A minibinder against a GGDEF domain

The binder covered a largely hydrophobic face of a GGDEF domain-containing protein from Betaproteobacteria, where exposed strands lie between helices and polar loops. No design was made or assayed, so every structure and binding outcome here is a computed prediction.

Target sequence: MSQALAQSERSGQYGAVIYLDLDNFKPLNDQHGHLAGDMLLQAVARRLEHCIREQDTVARLGGDEFVVLLVNVAENLENATILATQVAERILRDLSKRYVLILEEHGKASHQVEHFCSASLGMTLFPPCELDGEMILQRADHAMYQAKSGGRNQLRIADVGS

Starting binder, 67 residues: DSNRDFALYILGWIVARHYLRQGRGDDEEELREYVREVFVNHPDEEIIERLARYLEEALRVLRRRRR

The binder's first helix lay across this face, while the end of its second helix and the following loop ran along the target strand bearing Val58 and Arg60. Each trial made several swaps in the template, the best design so far, which was initially the starting binder.

1. Asn3Arg + Ala7Leu + Arg17Lys + Val40Lys lowered predicted affinity sharply, and no reliable complex emerged. Binder Asn3 had hydrogen-bonded to the backbone of target Gln13 and Asn72, and binder Val40 had nestled against target Ala45, Val58 and Phe66. Lysine may have suited that nonpolar niche poorly, and leucine may have crowded target Leu69.

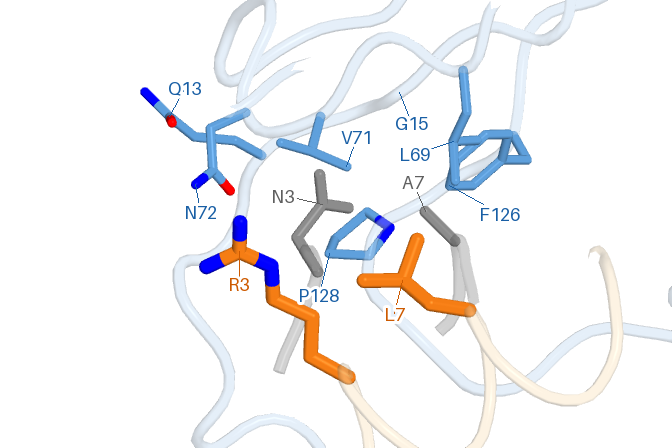
Asn3Arg and Ala7Leu near target Gln13, Leu69, Val71 and Asn72, with old side chains gray, new ones orange and target residues blue. The close-ups each come from a single predicted structure, whose polar contacts are dashed; the description keeps to bonds found in a majority of the models.

2. Tyr9Arg + Phe39Leu + His42Pro left predicted affinity essentially unchanged, and the template stayed. Binder positions 9 and 42 had lacked steady contacts, and the new arginine only grazed target Glu130. Leucine loosened the old phenylalanine's contact with target Thr57, suggesting that the ring was dispensable.

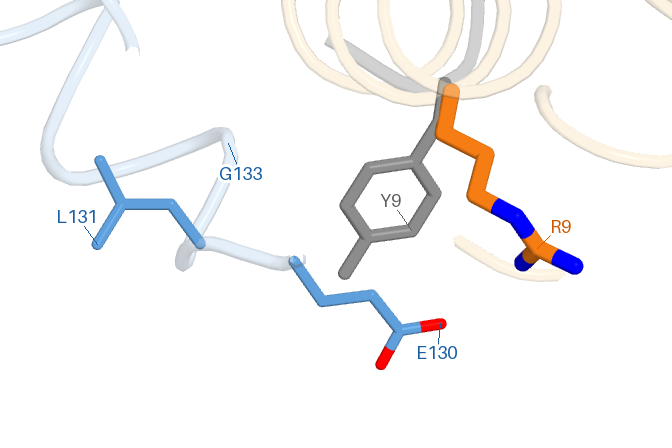
Tyr9Arg near target Glu130, Leu131 and Gly133.

3. Arg4Met + Arg17His + Val38Tyr underperformed badly in silico, leaving the binding mode uncertain. Binder Arg4 had been peripheral, but Arg17 had formed a salt bridge with target Asp141, which a shorter, mostly neutral histidine would struggle to keep. Tyrosine may also have been too bulky where binder Val38 had made a backbone hydrogen bond with target Arg60.

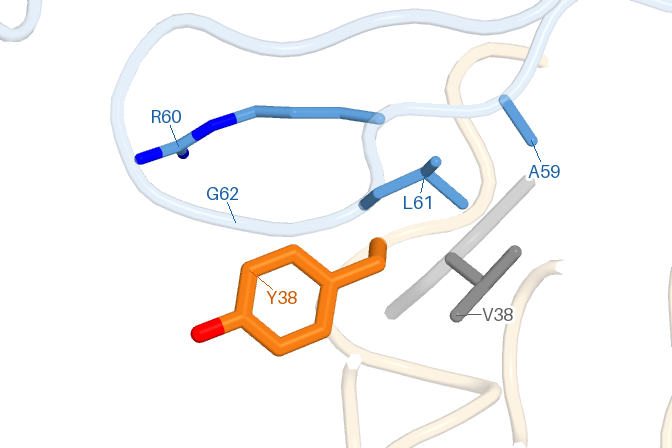
Val38Tyr beside target Ala59, Arg60 and Leu61.

4. With Leu11Glu + Arg17Lys + Asn41Arg, predicted affinity decreased steeply. Binder Lys17 kept the bridge to target Asp141, and binder Arg41 formed one with target Glu49. The likelier culprit was binder Glu11, which hydrogen-bonded to target Thr57 but set a charge against target Leu69, where leucine had provided hydrophobic contact.

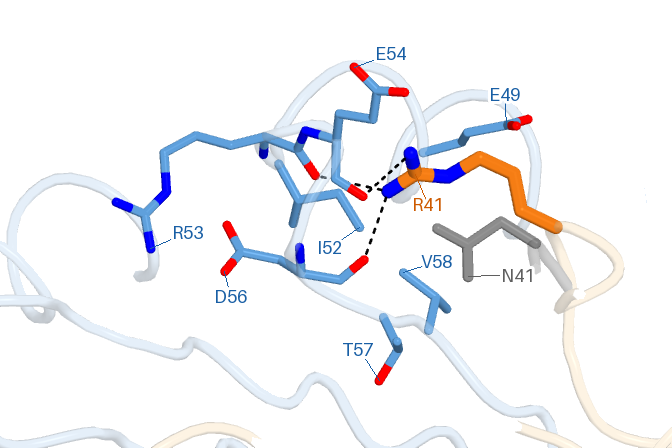
Asn41Arg beside target Glu49, Ile52, Arg53 and Glu54.

5. Asn3Arg + Ile10Ala + Phe39Gln fell far below the template in silico and could not be placed reliably. Binder Ile10 had rested against target Phe126 and Ile136, and alanine would cover much less of that patch. Losing the hydrogen bonds of binder Asn3 may have added to the cost.

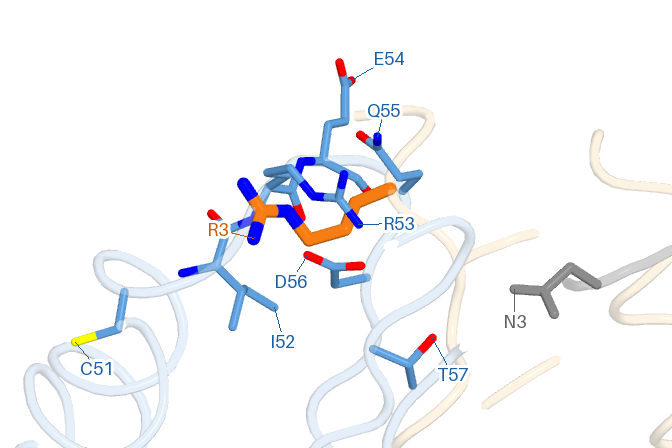
Asn3Arg, with the variant laid onto the template's pose, near target Arg53, Glu54 and Gln55.

6. Asn3Ser + Ile10Tyr + His18Arg + Val40Leu decreased predicted affinity and shifted the pose. Binder Ser3 hydrogen-bonded to target Asn72, Tyr10 retained the old isoleucine's partners, and binder Arg18 formed a salt bridge with target Glu65. Binder Leu40, however, lost valine's close fit and its backbone hydrogen bond to target Val58. Valine's compact, branched shape probably suited this strand pairing better.

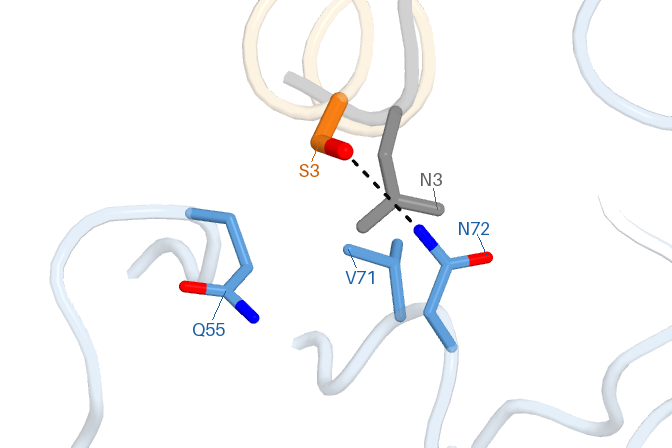
Asn3Ser near target Gln55, Val71 and Asn72, with the old binder laid onto the new pose.

7. Val38Ile + Phe39Leu + Glu45Pro outperformed the template in silico and replaced it. Binder Ile38 kept the backbone bond to target Arg60 and now leaned against that residue instead of Ala59. The pose shifted, bringing binder Ile14 against target Val17 and Ala140. Binder Leu39 made only glancing contact, and position 45 had no steady partner before or after. The larger branched side chain at 38 plausibly helped, but its effect was not isolated.

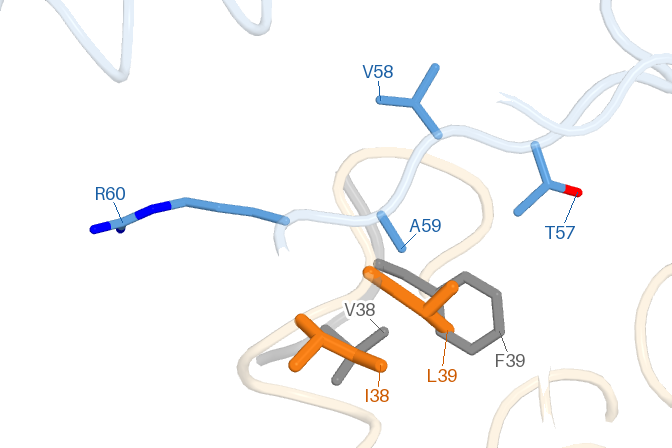
Val38Ile and Phe39Leu along target Thr57, Val58, Ala59 and Arg60.

8. Predicted affinity dropped with Asn3Val + Val15Phe + Pro43Met. Binder Phe15 reached target Ala59 and Leu61 more fully than valine had, while position 43 stayed clear. Binder Val3 could not reproduce asparagine's hydrogen bond to target Asn72, a loss that may have outweighed the added hydrophobic contact.

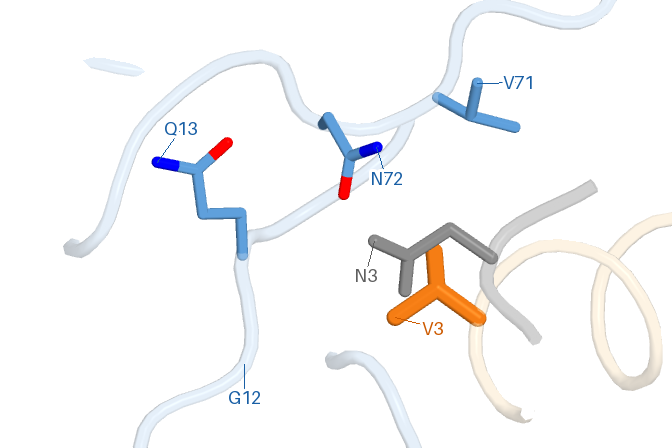
Asn3Val near target Gln13, Val71 and Asn72.

9. Arg4Gln + Leu11Val + Asn41Asp + Arg65Gln caused a large decrease in predicted affinity, with no dependable structure. Binder Asp41 would put a negative charge beside target Glu49, and binder Gln65 could not keep arginine's salt bridge to target Glu134. Valine would also have less reach than binder Leu11 toward target Ala59 and Leu69.

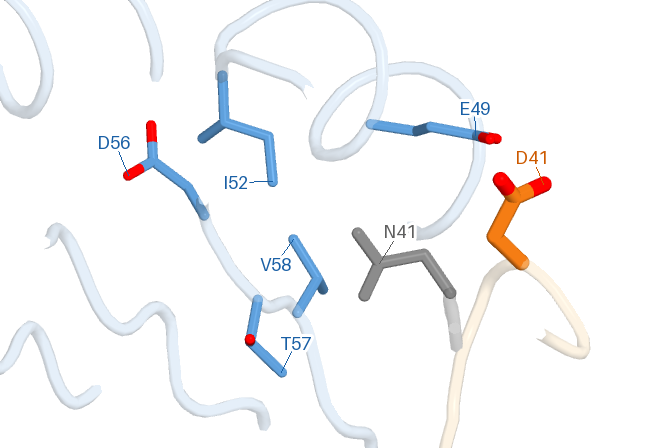
Asn41Asp near target Glu49, Asp56 and Val58.

10. Trp13Tyr + His18Tyr + Asn41Phe underperformed in silico. Binder Tyr18 hydrogen-bonded to target Tyr19 and Glu65, but binder Tyr13 held only target Leu137, where tryptophan had also covered Gly133 and Ile136. Binder Phe41 traded asparagine's hydrogen bonds to the backbone of target Asp56 and Val58 for nonpolar contact. Either loss could have been responsible.

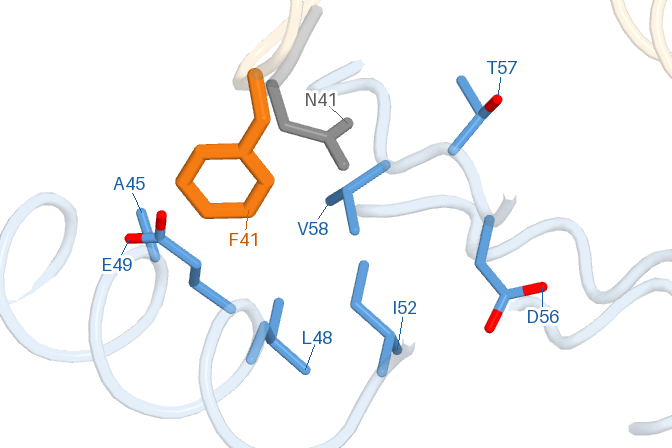
Asn41Phe beside target Ala45, Glu49, Asp56 and Val58.

11. Ile14Ala + His18Ala + His42Pro reduced predicted affinity, and the pose moved. Binder Ala14 touched target Leu61 and Leu137 but gave up isoleucine's hold on target Val17, Tyr19 and Ala140. Binder Ala18 lost a hydrogen bond to the backbone of target Leu61, and binder Pro42 lost those to target Glu54 and Asp56. Proline had been tolerated in trial 2, when that histidine had no steady partner.

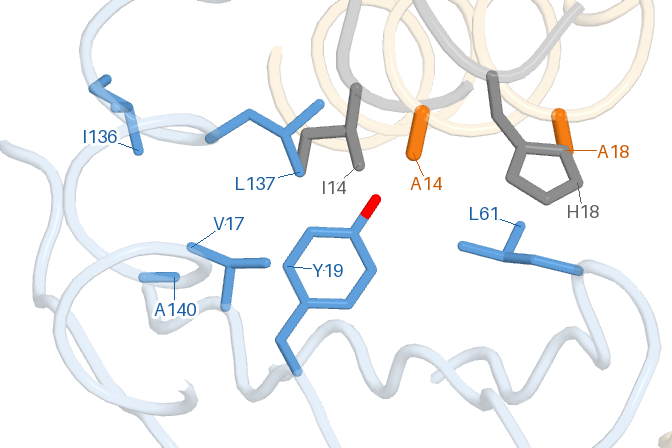
Ile14Ala and His18Ala facing target Val17, Tyr19, Leu61 and Ala140.

12. Arg4Leu + Ile10Met + Leu62Gln also underperformed in silico. Binder positions 4 and 62 were marginal before and after. Binder Met10 added target Val17 and Leu137 to isoleucine's partners, although binder Ile14 lost its own contact with that valine. The contacts did not clearly explain the decline.

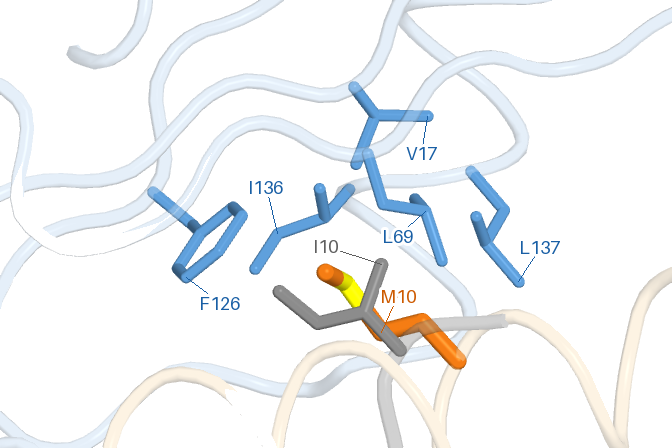
Ile10Met among target Val17, Phe126, Ile136 and Leu137.

13. Ser2Pro + Phe6Ala + Ala7Gly + Asn41Arg increased predicted affinity, and the variant became the template. Binder Pro2 met target Gln7, Ser8 and Ser11, where serine had made no steady contact. Binder Ala6 fitted against target Leu5 and Phe126, whereas phenylalanine had only skimmed the surface, and binder Gly7 remained in light contact. Smaller side chains may have let the helix settle against the target's N-terminal helix. Binder Arg41 moved its hydrogen bonds from the backbone of target Asp56 and Val58 to that of Arg53 and Glu54, but it had also appeared in the much poorer trial 4 and could not be credited alone.

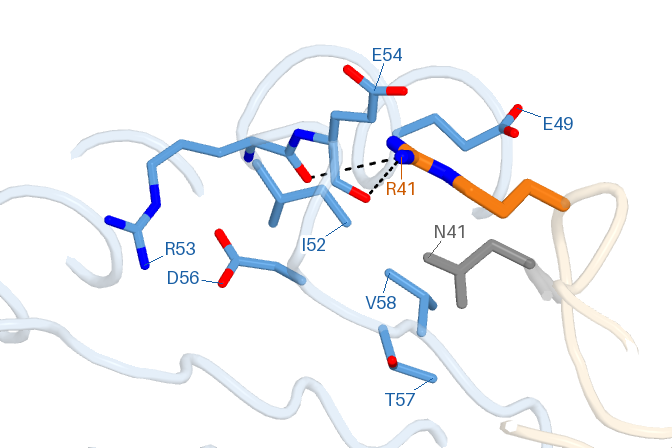
Asn41Arg near target Arg53, Glu54, Asp56 and Val58.

14. Gly7Thr + Val15Asp + Leu39Phe + Ile47Val produced a steep fall in predicted affinity. Binder Thr7 pressed against target Leu69 and Val71, and binder Asn3 lost its hydrogen bond to target Ser8, suggesting that the extra bulk disturbed the start of the helix. Binder Asp15 placed a charge near hydrophobic target Leu61, while positions 39 and 47 had little or no contact.

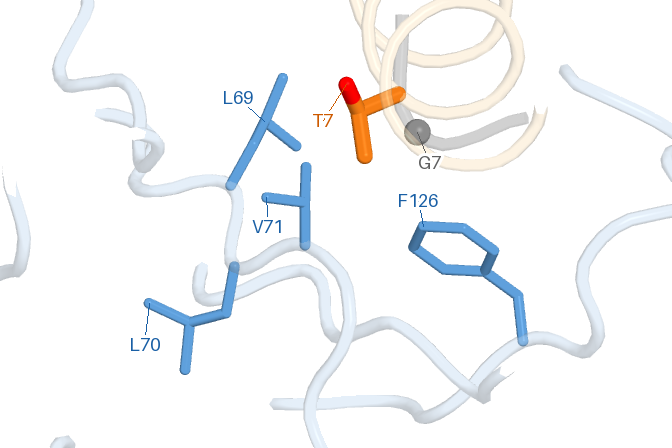
Gly7Thr beside target Leu69, Val71 and Phe126.

15. Gly7Asn + Ile14Leu + Gln22Pro + Arg41Ser severely underperformed in silico, yielding no trustworthy complex. Asparagine added bulk at binder position 7, leucine reshaped the contact with target Tyr19, and serine lacked arginine's reach to the target's Arg53 loop. Proline may also have disrupted the binder's first helix.

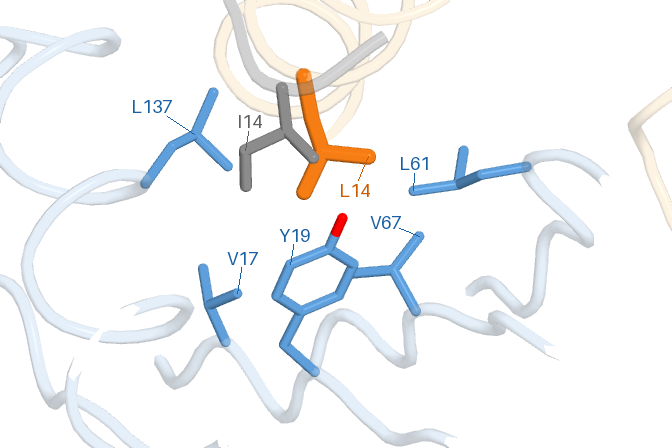
Ile14Leu near target Val17, Tyr19, Leu61 and Val67.

16. Asp5Pro + Gly7Ala + Ile10Ala + Arg17His decreased predicted affinity greatly, again without a reliable structure. Alanine at binder position 7 had been tolerated in earlier templates. More likely causes were proline within the helix, less coverage of target Leu5, Phe126 and Ile136 by binder position 10, and loss of the bridge to target Asp141.

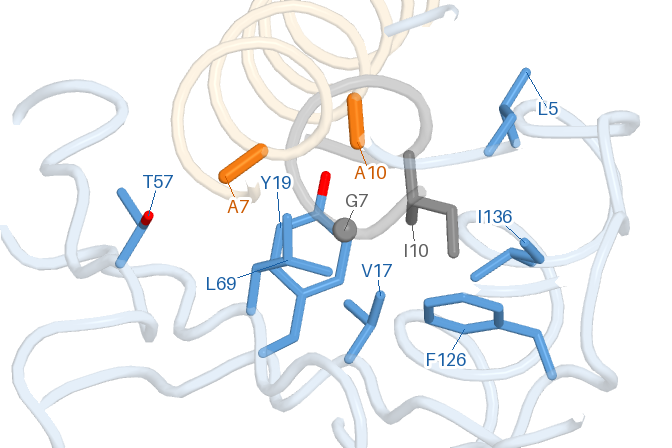
Ile10Ala and Gly7Ala facing target Leu5, Leu69, Phe126 and Ile136.

The best design came from trial 13 and carried Ser2Pro + Phe6Ala + Ala7Gly + Val38Ile + Phe39Leu + Asn41Arg + Glu45Pro. It far outperformed the starting binder in silico, with a confidently modelled interface.

Final sequence: DPNRDAGLYILGWIVARHYLRQGRGDDEEELREYVREILVRHPDPEIIERLARYLEEALRVLRRRRR

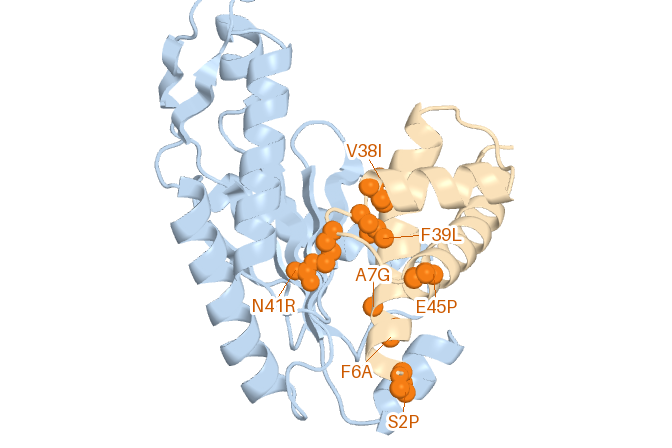
The final complex, with the target pale blue, the binder pale orange and side chains that differ from the start shown as orange spheres.

Although no swap was tested alone, the predictions favored a hydrophobic helix face, with binder Ile10, Leu11, Trp13 and Ile14 covering target Phe126, Val67, Ile136 and Tyr19, respectively. They favored proline at binder position 2 and small residues at 6 and 7, and compact, branched Ile38 and Val40 on the binder for backbone pairing with target Arg60 and Val58. Around this core, binder Asn3 and Arg41 hydrogen-bonded to target loops, while binder Arg17, His18 and Arg65 met target Asp141, Glu65 and Glu134. The predictions argued against charge at binder positions 11, 15 and 40, bulk at 7 and 38, alanine at 10 or 14, histidine at 17, an acid beside target Glu49, and proline beyond the very start of the first helix.